# Minibinder design against a DUF1684 domain-containing protein from Bacteroidota

Target sequence: MKILQPLLLIAIMVTATSSYSQKTDYKKEIDTWHKKREEKLKAENGWLNLAGLYWLKEGKNTFGSSDKNQIQFPEGTIDDFAGYFERIGTTVKIVVNKEVLINLNGKPIDEAIVFHPDSIKPLALSHKDLRWTIIKREDRIGIRLRNLKSPLLESFHGVERFPVDANWKIEATLVKTDQPIEIPITNVLGQTTKEKSSGKLVFTVNNEKCSLDVLDEEDGFFILFGDETNGDQTYPAGRFLSASKPDKNGKVILDFNKATNPPCAFTAYATCPLPPIQNRLPVAIKAGEKVFGEH

Starting binder: LDAQVADLERRIKELYAEAAKPKGTAGALETLEILLGMVIQYWQHKDTTSLEDLERHARSIDRALKIVARRFKAMLAEQAAQ

A model of the two together, with the target as the first chain:
């Protein structure tokens, strides 16, 4: 009796301490993950330094900081007339005005092919603090411009979140299709691509049955979802979530505390996918990132 | 229909670029772009989508419409105060 009472009190204190430590460790895990997420947003290849998106017409497209160009780069960032981009089908050439210094992969150029369908890797162009590449979205070819001195990058103070809540770390079951299927994914430009899917994740929130179709990635799943918070507390179009491949029992963790804004919440210069219609949940997911900026 | 949708996309982008200067207008126009995308998504997939999913999609469209309306009411109120 006397020895059993002290051992029971010690066991109760150890159990209580362990539960508190797990809660604290989980919140720290999510906070650390979110800090890395915010650093990725601020990175040179992130979303906070985008400064322009310009779709190329067939033929010549003049560019520079003057509003007399077909493509106007931000004022004060480059010469008034810097040259032109020439699009012929799916090939883009840059021609640089004399006295303007533009680098391709770190080397000065006067003229170069900067996009070709056979390119394995986008060619990187730079001028002072400007960085740009050519992107292709279906039949549109354009310039995505970055400014390493972007005002948004300098004013960025993080992304507001719902409080971290372990109850939003939800175990789901993967319901596989017999064969991988293709899900149509429509972006904000109305363009649709077909993306591979192994099936859907099924789970329950507040006694409401839910499912989310997944997009297959090399090391897991990518999920585009909407819920009842969109347009109030969260981005109007929906949010992104990543998950690992299923465990041996077909289980997948959906940690909604790691739900993120699409890139379009941070920049007008991204082309973002919309959640497939079946991925709009009938519940409010009060976890993860809240809406950023004025939306 | 596809040509009409493409024309609307172009018109929205032009308004977005022109309106980027006024305070608060960029958010409203971005939400209108999202709304257009949702309507296109409905049109493209309605015949292969369950009624239950379409009803939830319609609620998302309704929320986007309310955001746009609220933003333009605020812009009107600001203009009236000038």
């Amino acid at each position: 009796m006397k020895i059993l009472q002290p051992l029971l009190l010690i066991a109760i204190m150890v159990t209580a301490t362990s539960s508190y430590s797990q809660k604290t460790d989980y919140k720290k895990e999510i906070d650390t993950w979110h800090k890395k997420r915010e650093e990725k947003l601020k990175a040179e290849n992130g979303w906070l330094n985008l400064a322009g998106l310009y779709w190329l017409k067939e033929g010549k497209n003049t560019f520079g900081s003057s509003d007399k160009n077909q493509i106007q780069f931000p004022e004060g960032t480059i010469d008034d007339f810097a040259g032109y981009f020439e699009r012929i089908g799916t090939t883009v050439k840059i021609v640089v005005n004399k006295e303007v210094l533009i680098n391709l992969n770190g080397k000065p150029i006067d003229e170069a092919i900067v996009f070709h369908p056979d390119s394995i890797k986008p060619l990187a162009l730079s001028h002072k603090d400007l960085r740009w590449t050519i992107i292709k979205r279906e039949d549109r070819i354009g310039i995505r411009l970055r400014n390493l001195k972007s005002p948004l990058l300098e004013s960025f103070h993080g992304v507001e979140r719902f409080p971290v809540d372990a109850n939003w770390k939800i175990e789901a079951t993967l319901v596989k299709t017999d064969q991988p299927i293709e899900i149509p994914i429509t972006n904000v430009l109305g363009q649709t691509t077909k993306e591979k899917s192994s099936g859907k994740l099924v789970f329950t929130v507040n006694n409401e049955k839910c499912s989310l179709d997944v997009l297959d990635e090399e090391d897991g799943f990518f999920i585009l979802f909407g819920d009842e918070t969109n347009g109030d507390q969260t981005y109007p179009a929906g949010r992104f979530l990543s998950a690992s491949k299923p465990d041996k029992n077909g289980k997948v963790i959906l940690d909604f505390n790691k739900a993120t804004n699409p890139p379009c919440a941070f920049t007008a210069y991204a082309t973002c996918p919309l959640p497939p219609i079946q991925n709009r949940l009938p519940v409010a997911i009060k976890a993860g990132e809240k809406v950023f900026g004025e939306h | 229909l596809d040509a009409q949708v493409a024309d609307l996309e172009r018109r929205i982008k032009e308004l977005y670029a022109e309106a980027a200067k006024p305070k608060g207008t960029a958010g409203a126009l971005e939400t209108l772009e999202i709304l257009l995308g949702m309507v296109i998504q409905y049109w493209q997939h309605k015949d292969t989508t369950s009624l239950e999913d379409l009803e939830r999609h319609a609620r998302s469209i309704d929320r986007a419409l309310k955001i746009v309306a609220r933003r333009f009411k605020a812009m009107l109120a600001e203009q009236a105060a000038q």

The binder's second and third helices lie against a site made mostly of target loops, including D227–A237 and L274–P282, with the P184–T192 stretch and terminal H295 also involved. Residues numbered up to 82 are the binder's, and higher numbers are the target's. All structures and binding outcomes here come from prediction, not measurement.

## 1. I34M/I40E

In helix 2, I34 rests on Y235 and A237, while I40 grazes G190. The variant is predicted to bind far better and becomes the current lead. M34 shifts to P236 and A237, and E40 stays peripheral. Binder T31 now meets P236, and Q44 hydrogen-bonds to the G190 backbone. The helix may sit better, though neither change is isolated.

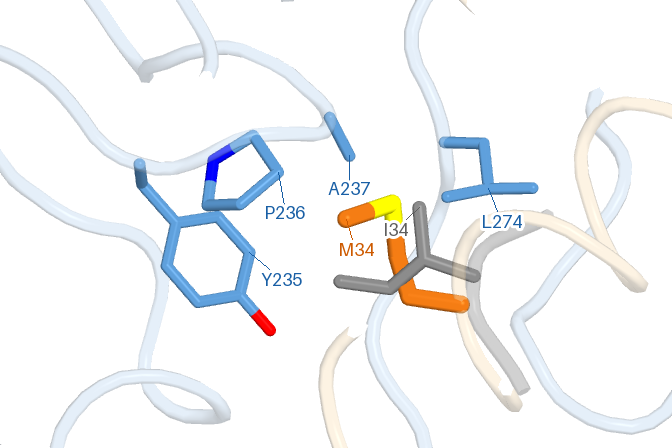
I34M beside Y235, P236, A237 and L274, with the old side chain gray, the new one orange and target residues blue. Dashes in these pictures mark polar contacts in a single prediction; the text counts only contacts that most of the models share.

## 2. A26P/S60D

A26 has no lasting target contact, and S60 in helix 3 hydrogen-bonds to R280. Predicted binding is about the same, so the lead stays. D60 forms a salt bridge with R280, perhaps offset by binder R56 lying near that same positive charge.

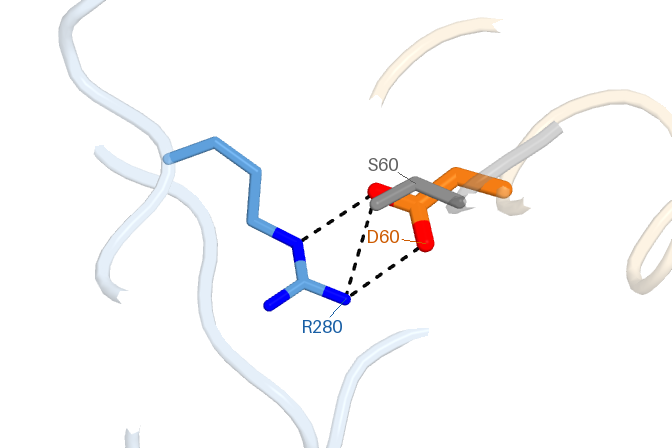
S60D beside R280.

## 3. Q44L/T49L

Q44 hydrogen-bonds to T192 and the G190 backbone, and loop residue T49 touches I277. The pair comes out behind in the prediction and is dropped. L49 additionally reaches Q278, but L44 only brushes T186 and T192. Leucine's side chain cannot hydrogen-bond, a likely cost at this polar patch.

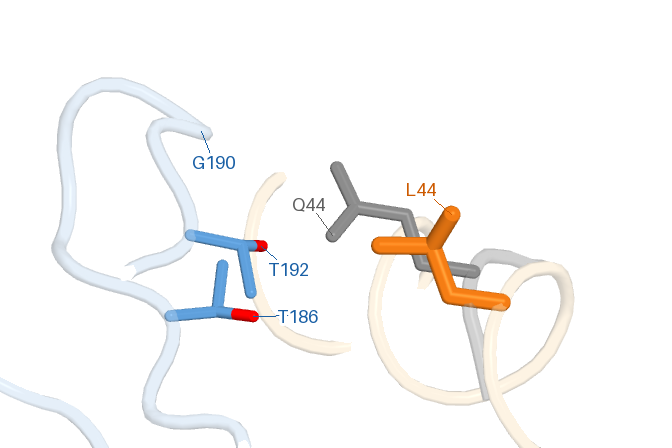
Q44L with T186, G190 and T192.

## 4. R56W/A64T/I67Q/R71S

Along helix 3, R56 bonds to the R280 backbone and touches P282, A64 grazes G231, I67 covers G231 and D232, and R71 pairs with D232. The modelled interface deteriorates sharply, and the lead stands. T64 meets P236 and Q67 bonds to the G231 backbone, but W56 loses its predecessor's hydrogen bond and S71 has no steady contact. Several losses probably add up.

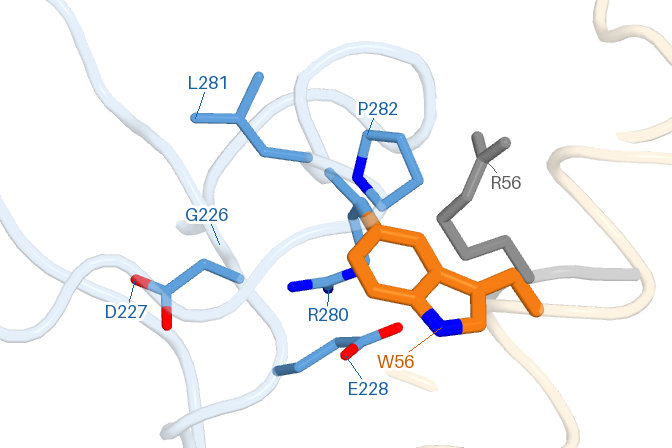
R56W near E228, R280 and P282.

## 5. Q44E/D53Q/L54Y/R56Q

Q44 bonds to G190 and T192, D53 touches Q278, L54 skims I277, and R56 lies along R280 and P282. This set is computed to be strongly unfavorable and is discarded. The helix 3 replacements keep or extend their contacts, but E44 retains only the T192 bond. Glutamate cannot donate a hydrogen bond to a backbone carbonyl, which may explain part of the decline.

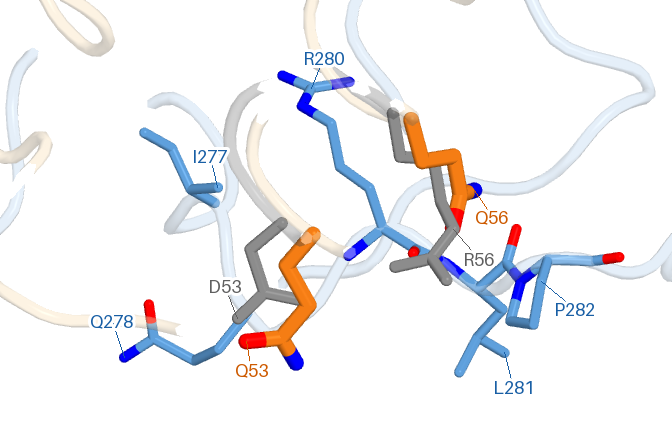
R56Q and D53Q beside I277, Q278, R280 and P282.

## 6. G27H/A64Q

Both original residues are small: G27 just reaches E294 and H295, and A64 just reaches G231. The modelled interface improves, giving a new lead. H27 lies against G293–H295 and bonds to the E294 backbone. Q64 fits against N230, G231 and P236, bonding to the P236 backbone. Both seem to fill vacant space with polar groups that find partners.

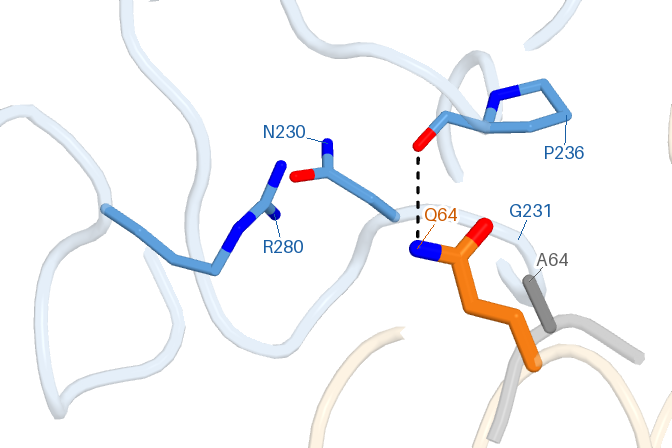
A64Q with N230, G231, P236 and R280.

## 7. M34I/E40L

M34 now spans V188 and Y235–A237, while E40 skims G190. These changes are predicted to impair binding and are not kept. I34 holds Y235–A237 but misses V188, and binder H27 loses G293 and E294. L40 finds little to bury itself against, so a hydrophobic side chain may be poorly placed there.

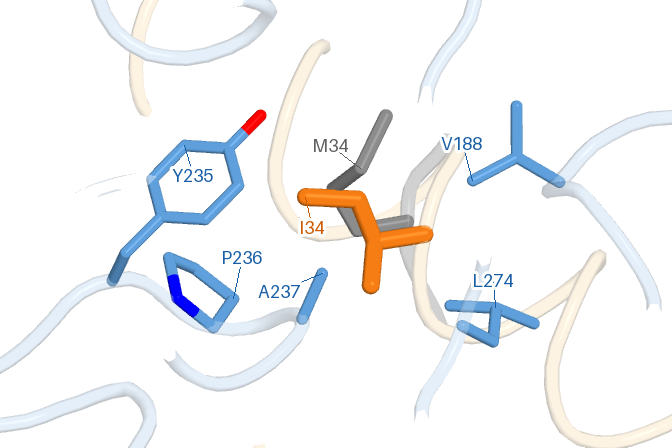
M34I among V188, Y235, P236 and A237.

## 8. M34F/R56F/R63Q/R71L

M34 covers V188 and Y235–A237. The arginines bond to target backbone: R56 at R280, R63 at E228 and N230, and R71 at G231, alongside its D232 salt bridge. The variant falls far behind in the prediction and is rejected. Its placement is too uncertain to assign contacts, but removing these arginines plausibly weakens helix 3's hold on the acidic loop and its surroundings.

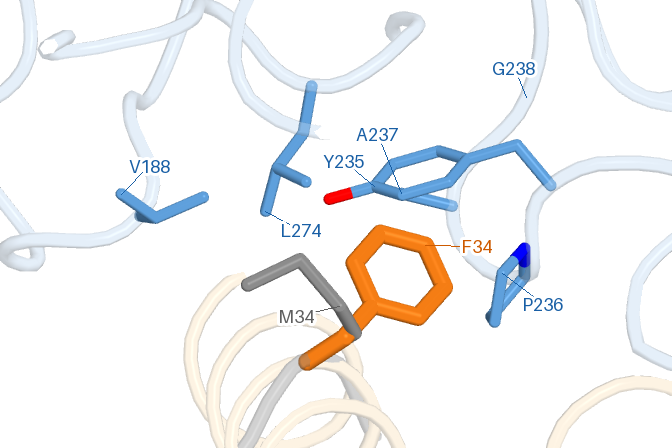
M34F near V188 and Y235–G238, with the variant overlaid on the earlier design's pose.

## 9. Q41N/L54Y

Q41 touches T186, L274 and I277 and bonds to the P275 backbone, while L54 rests on I277. The prediction hardly moves, and the lead is retained. The shorter N41 keeps the P275 bond and the I277 contact, and Y54 also meets I277. Preserving these may be enough.

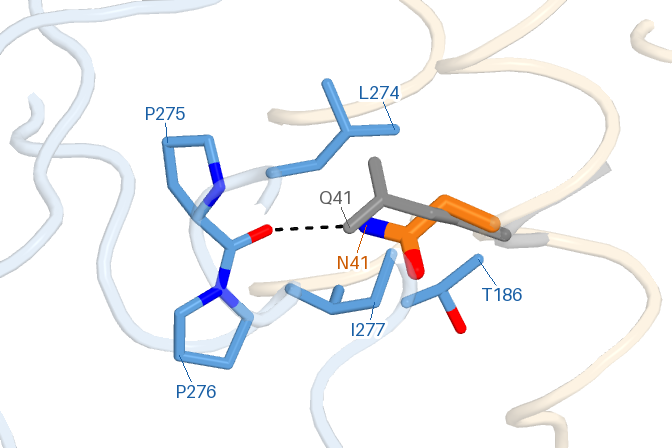
Q41N with T186 and L274–I277.

## 10. M38D/H57M

M38 lies at the edge of L274 and R280, and H57 leans on I277. Binding is predicted to be much worse, so neither change is kept. D38 makes a salt bridge with R280 and M57 touches I277 and R280, yet binder M34 loses V188 and Q41 loses L274. Burying a carboxylate may cost more than the salt bridge returns.

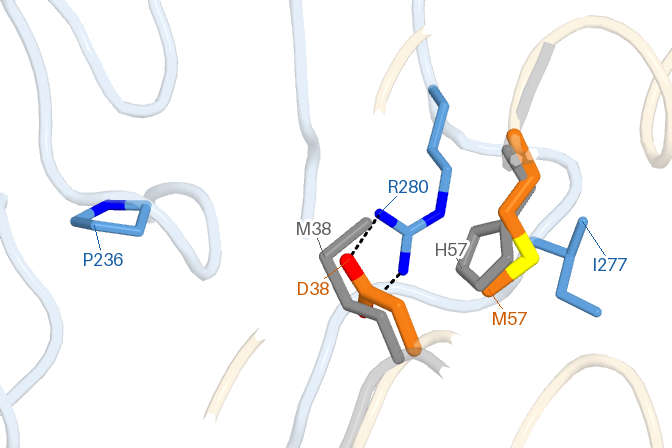
H57M and M38D near P236, I277 and R280.

## 11. T31K/M38V/Y42L/I67Q

T31 sits on P236 and I67 on G231 and D232, while M38 skims L274 and R280, and Y42 skims I277. The combination is computed to be highly unfavorable and is set aside. No reliable binding arrangement emerges, leaving the cause unclear. A long, charged lysine may fit poorly beside P236.

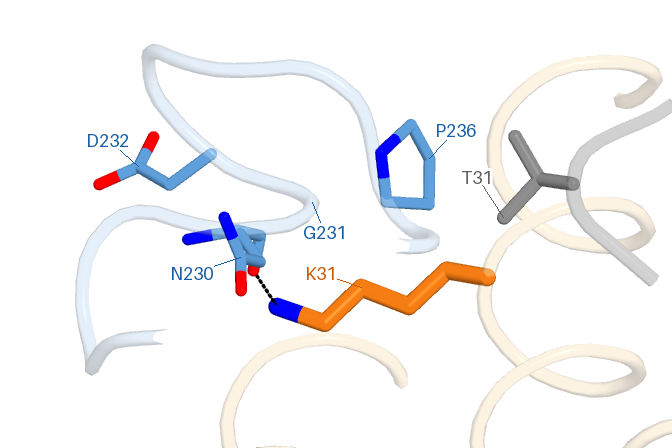
T31K near N230–D232 and P236.

## 12. Q64R/I67L

Q64 bonds to the P236 backbone, next to I67 on G231 and D232. The modelled interface deteriorates greatly, and the lead is unchanged. R64 bonds to the N230 and P236 backbones but brings positive charge close to R280, while L67 scarcely reaches G231. Repulsion and looser packing are both plausible causes.

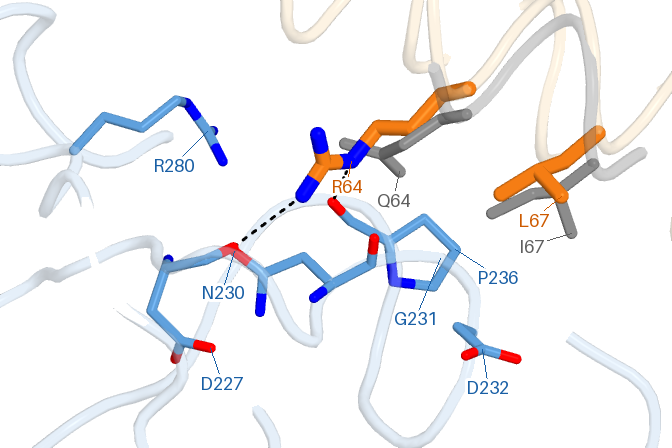
Q64R and I67L with N230–D232, P236 and R280.

## 13. P22H/E33R/M34I/S60D

P22, in a loop, and E33 have no steady target contacts. M34 covers V188 and Y235–A237, and S60 bonds to R280. The variant comes out ahead in the prediction and takes the lead. D60 forms a salt bridge with R280, I34 holds Y235–A237, and binder M38 settles against L274 and R280. H22 makes no lasting contact and R33 only grazes V188. Since S60D and M34I appeared earlier without a gain, the benefit may depend on the combination.

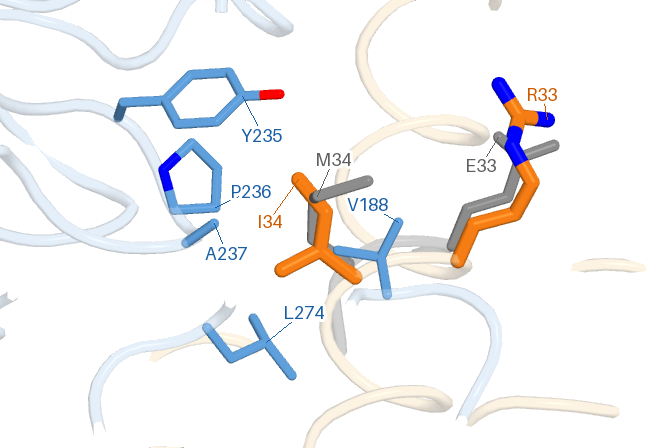
M34I and E33R near V188, Y235–A237 and L274.

## 14. R33A/R71H

R33 skims V188, while R71 bonds to the G231 and D232 backbones and pairs with D232's charge. The variant is about level in the prediction and does not replace the lead. A33 still skims V188, and H71 has no steady contact. R71's bonds therefore look dispensable here, unless R33A compensates.

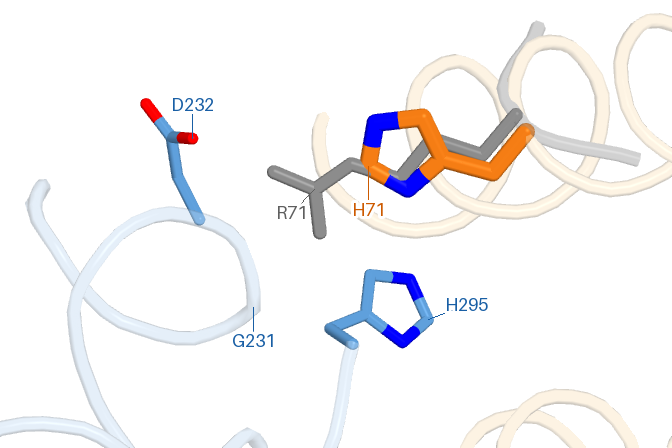
R71H near G231, D232 and H295.

## 15. H27N/H57D/R63Y/R71Y

H27 bonds to the E294 backbone, H57 touches I277, R63 bonds to the E228 and N230 backbones, and R71 pairs with D232. Predicted binding is far worse, and the set is dropped. The binder cannot be placed with confidence. Removing arginines and adding aspartate may disfavor an approach to the acidic D227–D232 stretch.

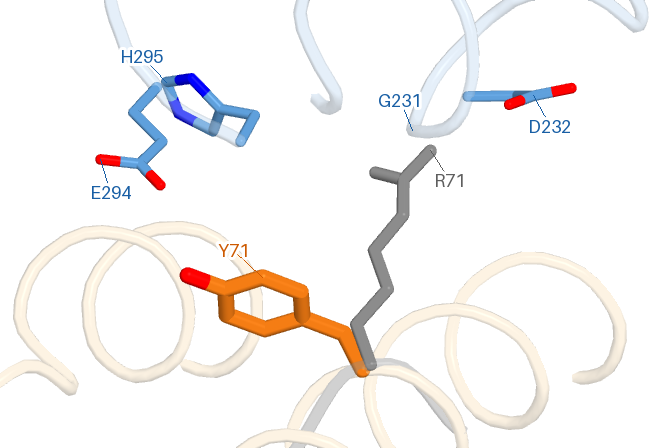
R71Y near G231, D232, E294 and H295, with the variant overlaid on the earlier design's pose.

## 16. Q44Y/R71M

Q44 bonds to G190 and T192, and R71 to G231 and D232. The pair is predicted to impair binding, so the lead remains. Y44 touches T192 without hydrogen bonding, and M71 only brushes H295. Because variant 14 tolerated losing R71's bonds, position 44 is the likelier cause.

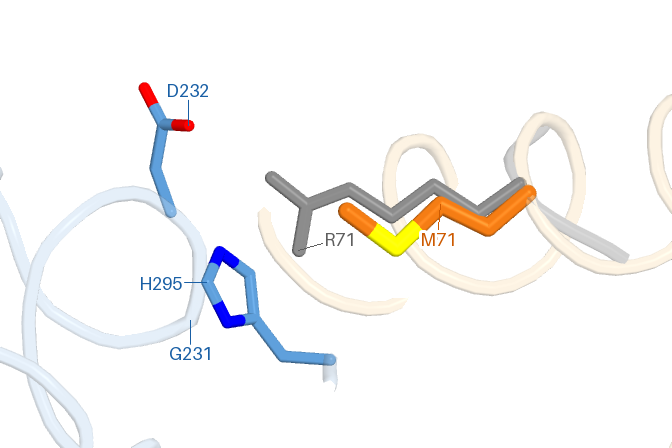
R71M near G231, D232 and H295.

## The final design

Variant 13 is the best overall, with a confidently modelled interface and far better predicted binding than the start. It carries P22H/G27H/E33R/I40E/S60D/A64Q, with position 34 back to isoleucine.

Final binder: LDAQVADLERRIKELYAEAAKHKGTAHALETLRILLGMVEQYWQHKDTTSLEDLERHARDIDRQLKIVARRFKAMLAEQAAQ

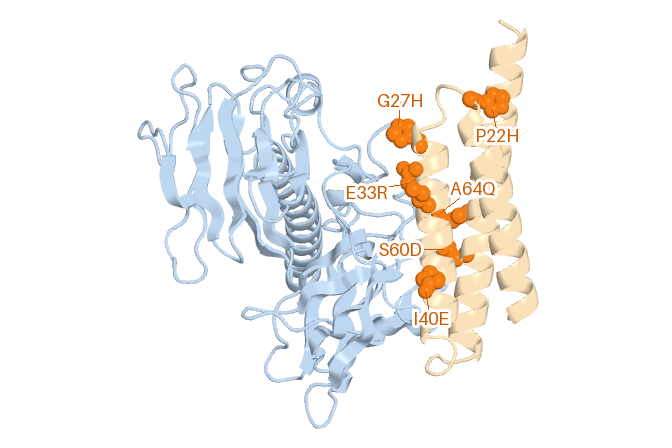
The whole complex, with the target pale blue, the binder pale orange and side chains that differ from the start as orange spheres.

## What this target wants

The predictions favor polar side chains that reach exposed target backbone: H27 at E294, glutamine or asparagine at binder position 41 for P275, Q44 at G190, R63 at E228 and N230, and Q64 at P236. Between these, they favor close packing: T31 on P236, isoleucine or methionine at position 34 on Y235–A237, M38 by L274, I67 on G231 and D232, and T49, L54 and H57 around I277. Target R280 accepts serine or aspartate at position 60, with R56 alongside. R71's salt bridge appears less important.

The predictions argue against replacing Q44, R56, R63 or I67, and against aspartate at 38, leucine at 40 or arginine at 64. Each was tried only alongside other changes, so individual effects remain inferences.